Q: The target is the UPF0225 protein BegalDRAFT_1603 from Beggiatoa.

Target sequence: MPKKPLINPCPCGSERPLQQCCLLYMQGEVFPPTAEALMRSRYTAYVLGNTDYLRATWHPETCPTTLNLTEAHRWTRLQIVKTQAGSATETQGVVHFKAYYKLPTGRGGRLEEISHFVRIGQQWFYVDGQLCE

Starting minibinder: QVKLSRKQKRQVKREHKYARKLFREVFRFLEKNYKNFTKKEKRLTRKIYRLVRRHYRAANRGKPKKYKRLRRKIKRTFRKLKRSVRRSQKKRQ

Modelled complex:
């Protein structure tokens, strides 16, 4: 028997509605409690084109001057491969993920990154990452 | 998302560059000092984070009076935070 479909599921793949998942973080209702939660919310921000959230959660030492959201990528799925630290009580975290996309031609692709996060005060920030082959 | 003119896009880019300098200064201060913040100082920090979000949102929507006002409020809140931290550090000596 298939599960009952979620109404407006969060793009991050958490199986929660968007309004009860990443949207809370993007609206500033609560701070993401872990590096993984921040990473998922930033993925959702890319899906939705929310550049103010991306800048606000980017470490200012590494935040690019210009954000170009690639119109060529339609992000279709996020897979968390592994996390290292990044719990609610820690100040450093690593998230290894795969993000899948389609190009306008219909051809599929994958971005795989090992991303580094720090918590400054109550908020996690994306620092940088290494692309994987 | 609001479509901006070429002139508005250039203004947004300049404002993001200036805001980046301010936010780097704030974040370096937080990295150095947050561990020992009082409840008041933690509250000021949360206010700064919320103001930063509002500043970027106002800039993306092309509202210069609003994002300039928000930037001034961030600066004032940061000065208040720095003053509070200096007083707290002297008490611990």
């Amino acid at each position: 028997m298939p599960k009952k479909p979620l109404i407006n599921p969060c793009p991050c793949g958490s199986e929660r509605p968007l309004q009860q998942c990443c949207l809370l973080y993007m609206q500033g209702e609560v701070f993401p409690p872990t590096a993984e939660a921040l990473m998922r919310s930033r993925y959702t921000a890319y899906v939705l084109g929310n550049t103010d959230y991306l800048r606000a959660t980017w470490h200012p030492e590494t935040c690019p001057t210009t954000l170009n959201l690639t119109e060529a990528h339609r992000w279709t799925r996020l897979q968390i491969v592994k996390t290292q630290a990044g719990s609610a009580t820690e100040t450093q975290g690593v998230v290894h993920f795969k993000a899948y996309y389609k190009l306008p031609t219909g051809r599929g692709g994958r971005l795989e990154e090992i991303s580094h996060f720090v918590r400054i005060g109550q908020q996690w920030f994306y620092v940088d990452g290494q692309l994987c082959e | 998302q609001v479509k901006l003119s070429r002139k508005q896009k250039r203004q947004v880019k300049r404002e993001h560059k200036y805001a980046r300098k301010l936010f780097r200064e704030v974040f370096r201060f937080l990295e150095k000092n947050y561990k020992n913040f009082t409840k008041k100082e933690k509250r000021l920090t949360r206010k700064i984070y919320r103001l930063v979000r509002r500043h970027y949102r106002a800039a993306n929507r092309g509202k210069p009076k609003k994002y300039k006002r928000l930037r001034r409020k961030i600066k004032r809140t940061f000065r208040k935070l720095k003053r509070s931290v200096r007083r707290s550090q002297k008490k611990r000596q």

All structures and binding effects discussed here are computed, not measured.

What does E31D do to the binder?

A: It is predicted to be neutral. In helix 1, E31 hydrogen-bonds to target H59 and packs against target I120. The shorter aspartate loses the bond and only grazes I120, so these contacts seem to add little. The starting design stays.

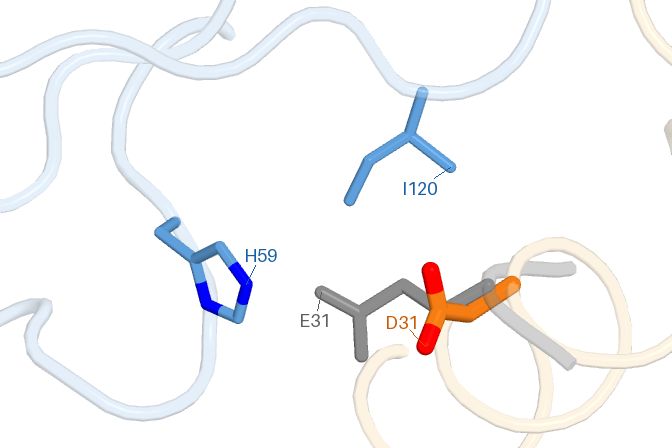
Binder mutation E31D near target H59 and I120, with the old side chain gray, the new one orange and target residues blue. Each close-up shows one of several predicted models, with close polar atoms joined by dashes; the discussion ignores those that don't recur across predictions.

Q: And R20S, in the same helix?

A: Predicted affinity falls. R20 donates hydrogen bonds to the backbone of the target loop at P60, E61 and C63. Serine, probably too short to reach, makes no lasting contact. Binder E31 also loses its bond to target H59, and the mutation is dropped.

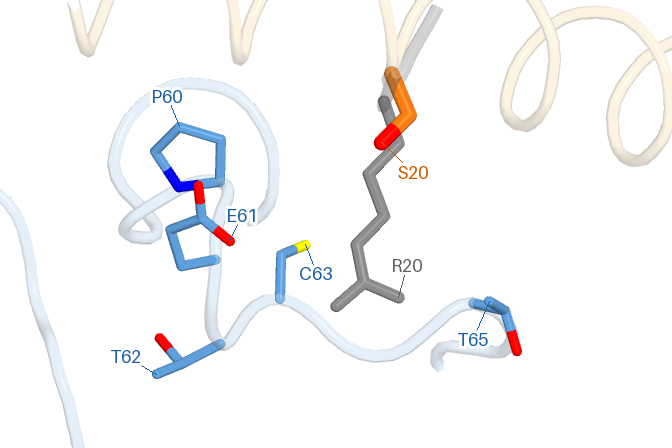
R20S beside the target loop from P60 to T65.

Q: How does R28I/L30I/Y49S fare?

A: It comes out behind the starting design in the prediction. Binder position 28 loses its salt bridge to target E61, while I30 packs on target I120 as leucine did. In helix 2, Y49 lay against target F31, Q123 and F125 and hydrogen-bonded to the I120 backbone; serine manages only F31 packing and a bond to Q123. This mutant cannot show which loss matters most.

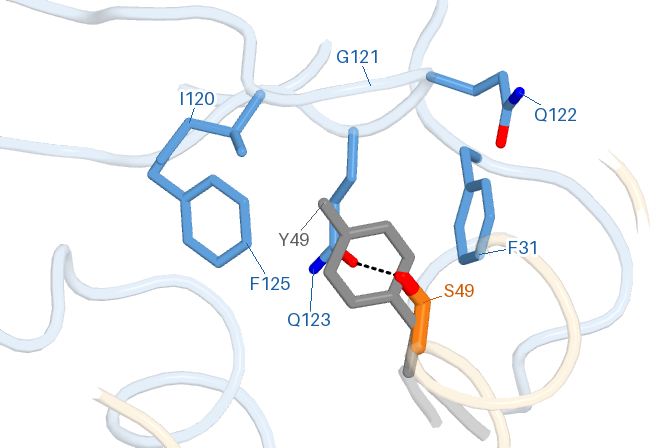
Y49S with target F31, I120, Q123 and F125.

Q: What about Y56N?

A: It is expected to reduce affinity sharply. Y56, in binder helix 2, rests on D52, R55 and A56 of a target helix. With asparagine, no reliable binding arrangement emerges. A small amide presumably cannot cover the surface that the broad ring does.

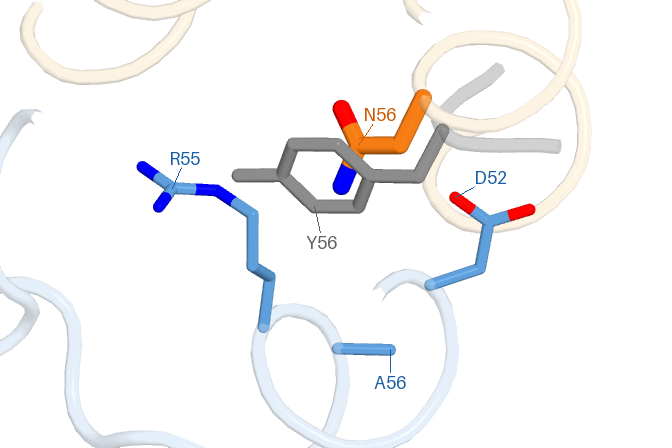
Y56N against target D52, R55 and A56.

Q: What happens with R46A?

A: Predicted affinity rises. The helix 2 arginine packed on target Q122, whereas alanine sits against target F31. Binder R50 now also packs on F31, and binder F27 on target I120, though the bond from binder E31 to target H59 goes. Removing a bulky side chain may let the helices settle closer to these hydrophobic residues. This becomes the best design so far.

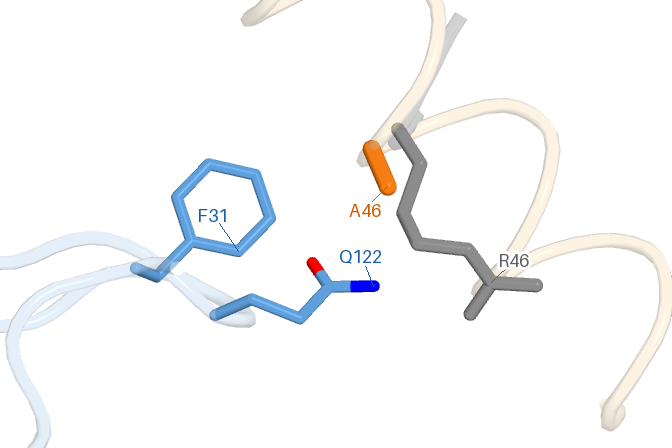
R46A near target F31 and Q122.

Q: With A46 in place, what does K42L do?

A: The prediction is essentially unchanged. This helix 2 residue hydrogen-bonds to target Q122 through its backbone, which leucine does equally well. Added packing on Q122, and by binder Y34 on target I120, brings no clear gain, so K42 stays.

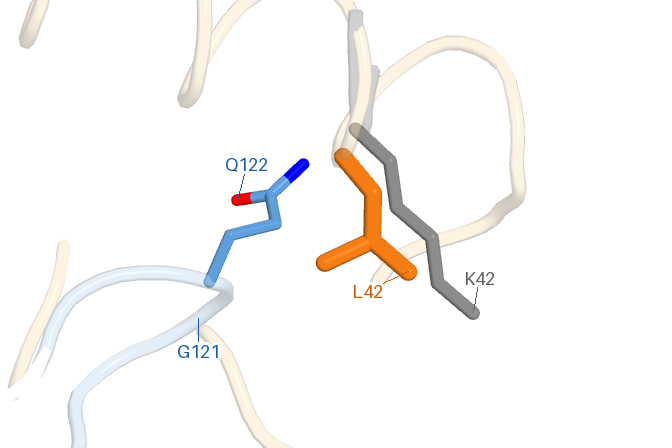
K42L beside target G121 and Q122.

Q: And Y49S by itself, on the best design so far?

A: It is predicted to be deleterious. Serine again touches target F31 and bonds to Q123, but gives up the packing on Q123 and F125 and the bond to the I120 backbone. Binder A46 and R50 also come away from F31. Tyrosine seems to suit this site by pairing a wide ring with a far-reaching hydroxyl, and it is retained.

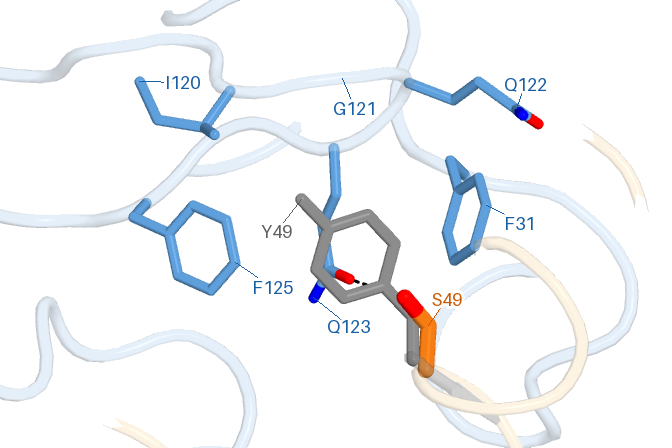
Y49S among target F31, F125 and the segment from I120 to Q123.

Q: What does R53D do?

A: Predicted affinity falls steeply. Binder R53, in helix 2, packs on target Y53 and A56 and hydrogen-bonds to Q123. The aspartate mutant has no dependable placement on the target. It probably offers too little packing surface, and its negative charge may be unwelcome near target D52.

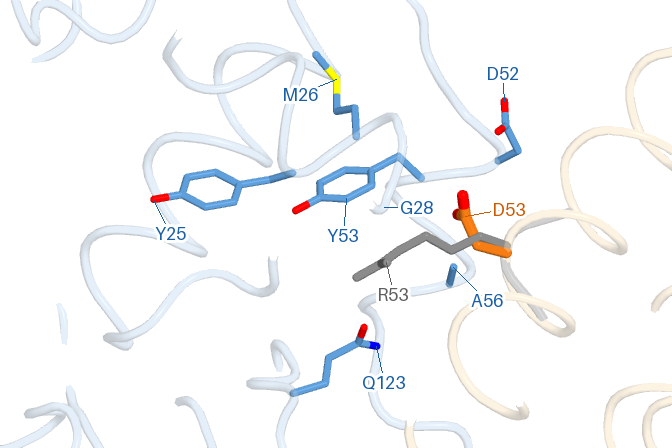
R53D laid onto the earlier design's pose, near target D52, Y53, A56 and Q123.

Q: How about Y34F/V52I/R53E?

A: This mutant comes out far behind in the prediction, with no trustworthy pose. Binder Y34, in a loop, had packed on target G121 and Q122 and hydrogen-bonded to Q122, while binder V52 touched target A56. Another acid replacing binder R53 is a plausible cause, given R53D, but the missing hydroxyl or the larger isoleucine could contribute.

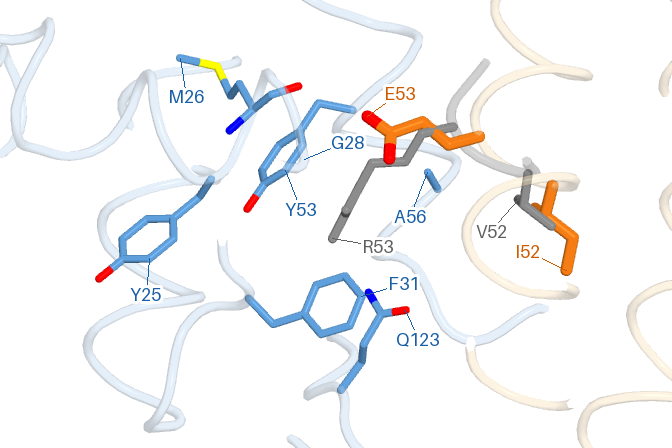
R53E and V52I near target F31, Y53, A56 and Q123.

Q: What is the result of R20Y/F27R/L30A?

A: It is predicted to be strongly deleterious, and its position on the target is uncertain. In helix 1, R20 had bonded to the backbone of target P60 and C63, F27 had packed on H59, P60, I120 and F125, and L30 on I120. A charge facing that largely hydrophobic patch looks costly, although the mutations cannot be judged separately.

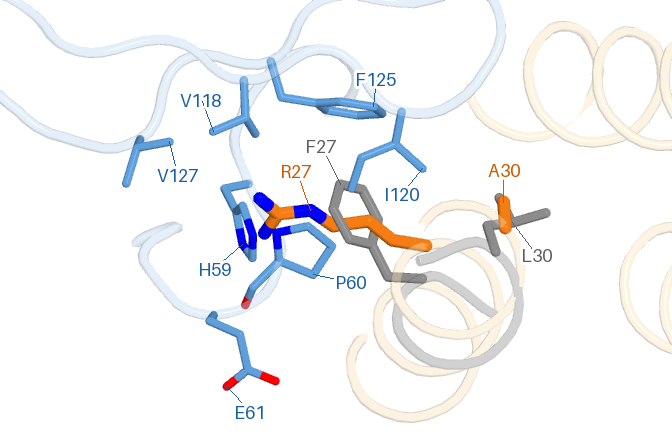
F27R and L30A laid onto the earlier design's pose, near target H59, P60, I120 and F125.

Q: And R53H?

A: It is expected to enhance affinity. Histidine keeps the packing on target Y53 and A56 and the bond to Q123, and adds contact with G28. Binder R50 shifts from target G28 and F31 to E29, forming a salt bridge and a backbone hydrogen bond, while binder A46 loosens from F31. A compact ring that can hydrogen-bond may fit this spot better than a long arginine. The best design so far now carries R46A/R53H.

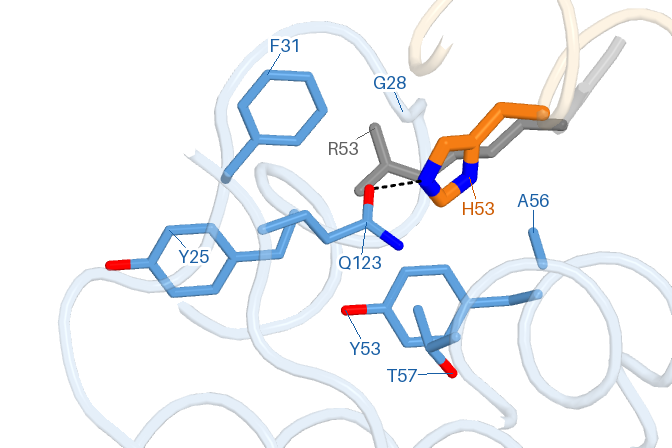
R53H with target G28, Y53, A56 and Q123.

Q: What does F27L do to that design?

A: Predicted affinity drops heavily. Binder F27 packs on target P60 and F125, and with leucine the complex can no longer be placed with confidence. Hydrophobicity alone seems insufficient: proline and phenylalanine both pack well against a flat aromatic ring.

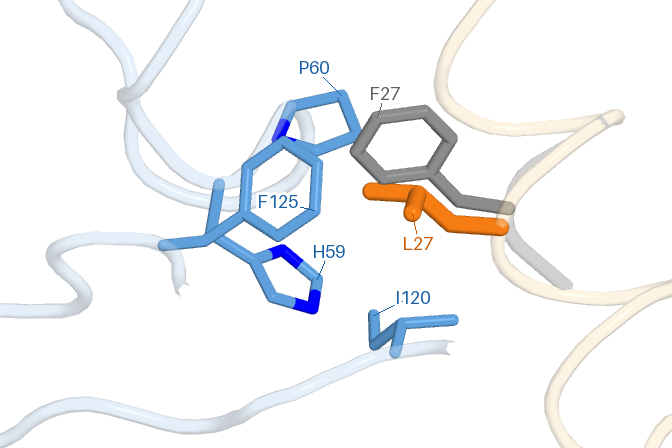
F27L laid onto the earlier design's pose, with target H59, P60, I120 and F125.

Q: How does Y49L/R50K/H53T compare?

A: It comes out behind in the prediction. Binder L49 keeps target Q123 and F125 but loses F31 and I120. K50 does not hold target E29 as arginine did, and T53 retains only target A56. New contacts, including a salt bridge from binder R61 to target D52, apparently do not offset this thinning along helix 2.

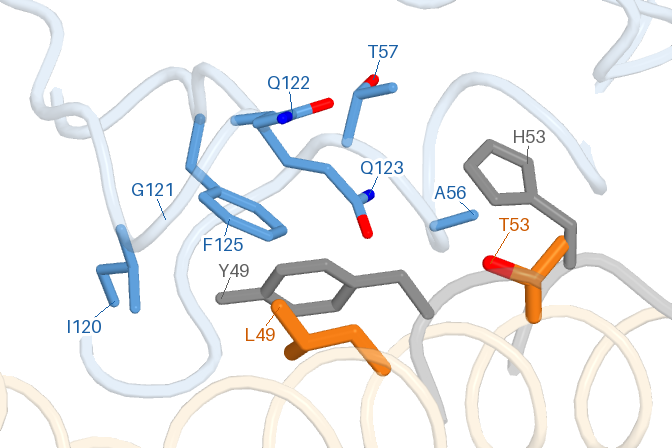
Y49L and H53T near target A56, I120, Q123 and F125.

Q: What about K65R?

A: It is predicted to be neutral. Neither residue makes a persistent target contact from this position in helix 3, and the charge is the same. K65 stays.

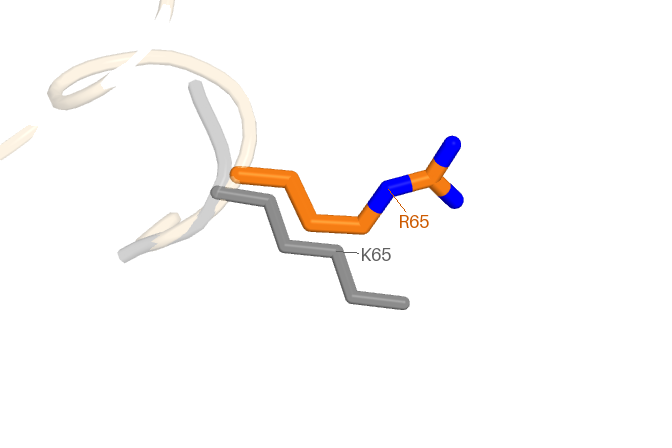
K65R, with no target residue close enough to draw.

Q: And R20K/A46R/H53Q?

A: The combination is expected to reduce affinity. Binder K20 only brushes target P60 and C63, and the restored R46 packs on target F31 and Q122. Q53 keeps target A56 and bonds to the M26 backbone, but loses G28, Y53 and Q123. Binder R50 also loses its packing and backbone bond at target E29. Undoing both earlier gains may explain the result, though no mutation is isolated.

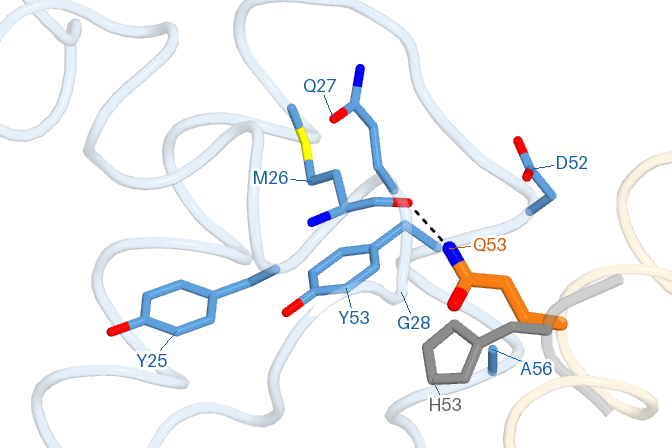
H53Q near target M26, G28, Y53 and A56.

Q: What does T38N do?

A: Predicted affinity holds steady. This binder loop position stays clear of the target with either residue. Small shifts elsewhere, such as binder R24 replacing R20 at the backbone of target P60, make no evident difference, and T38 is kept.

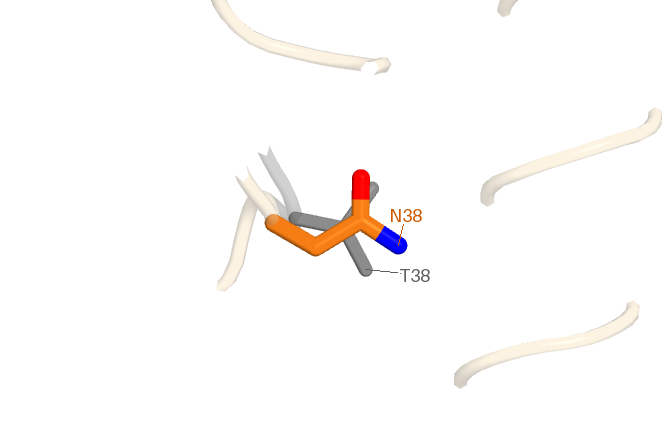
T38N, with no target residue near enough to show.

Q: How does L30Y/R54D/N60S fare?

A: It falls far behind in the prediction and has no convincing pose. Binder L30 had packed on target I120, R54 had formed a salt bridge with target E29, and N60 had bonded to target T51 and packed on D52. Aspartate could repel E29, but a bulky tyrosine or a short serine might also be responsible.

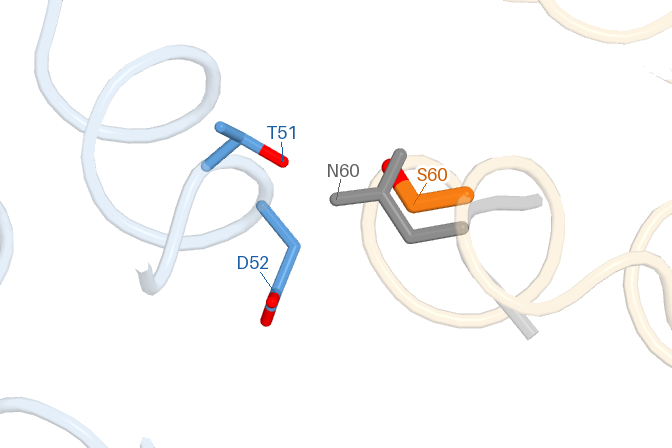
N60S laid onto the earlier design's pose, beside target T51 and D52.

Q: And R54K?

A: It is predicted to be neutral. Lysine preserves the salt bridge from helix 2 to target E29, suggesting that either positive side chain serves here. R54 remains.

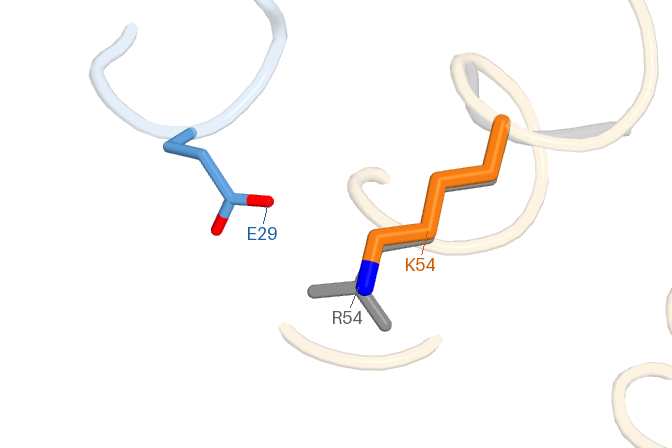
R54K with target E29.

Q: What happens with R20K/K35D/A59I?

A: Predicted affinity rises, and the mutations are kept. Of arginine's bonds to the target loop, binder K20 retains only the one to the C63 backbone. Neither D35, in a binder loop, nor I59, in helix 2, has a stable target contact. Binder F23 gains packing on target P60 and F125, and Y34 moves from target Q122 to I120, while the salt bridge from binder R24 to target E61 and the bond from binder H53 to target Q123 disappear. Better hydrophobic packing may outweigh those losses, but the contacts do not reveal which mutation brings it about.

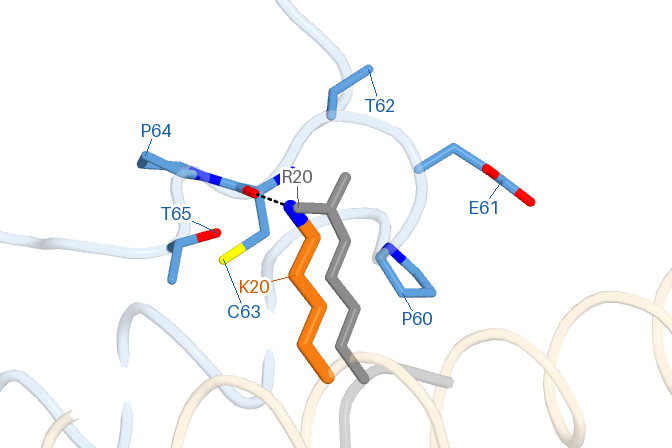
R20K beside the target loop from P60 to T65, including C63.

Q: Which design is best overall?

A: The one carrying R20K/K35D/R46A/R53H/A59I, which has a confidently modelled interface and comes out far ahead of the start in the prediction.

Final sequence: QVKLSRKQKRQVKREHKYAKKLFREVFRFLEKNYDNFTKKEKRLTAKIYRLVHRHYRAINRGKPKKYKRLRRKIKRTFRKLKRSVRRSQKKRQ

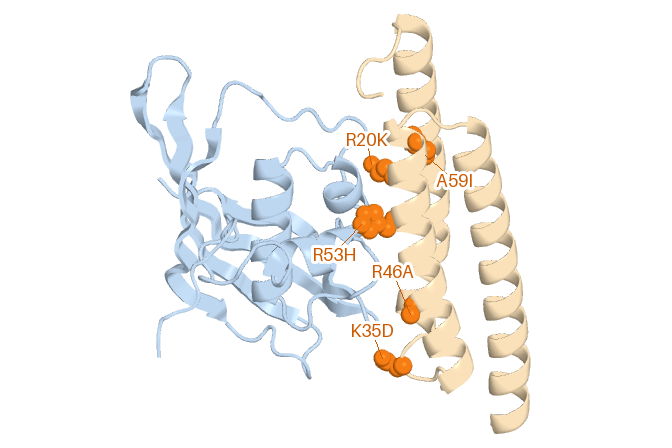
The final complex, with the target pale blue, the binder pale orange and side chains that differ from the start as orange spheres.

Q: What does this target want from a binder?

A: The predictions favor aromatic side chains along binder helices 1 and 2. F27 covers target P60, I120 and F125, with binder F23 alongside. Y49 spans target F31, Q123 and F125 and bonds to the I120 backbone, and Y56 lies on target D52, R55 and A56. Histidine is preferred to arginine at binder position 53, against target G28, Y53 and A56, and alanine to arginine at position 46.

Around this core, the favored designs keep a long, positive side chain at binder position 20 to reach the target loop backbone, and positive charges at 50 and 54 facing target E29. Binder positions 31, 38, 42 and 65 tolerate the substitutions tried.

The predictions argue against replacing the rings at binder positions 27, 49 and 56 with smaller side chains, shortening position 20 to serine, or putting an acid at 53. An acid at 54 is also suspect, though it appears only alongside other mutations.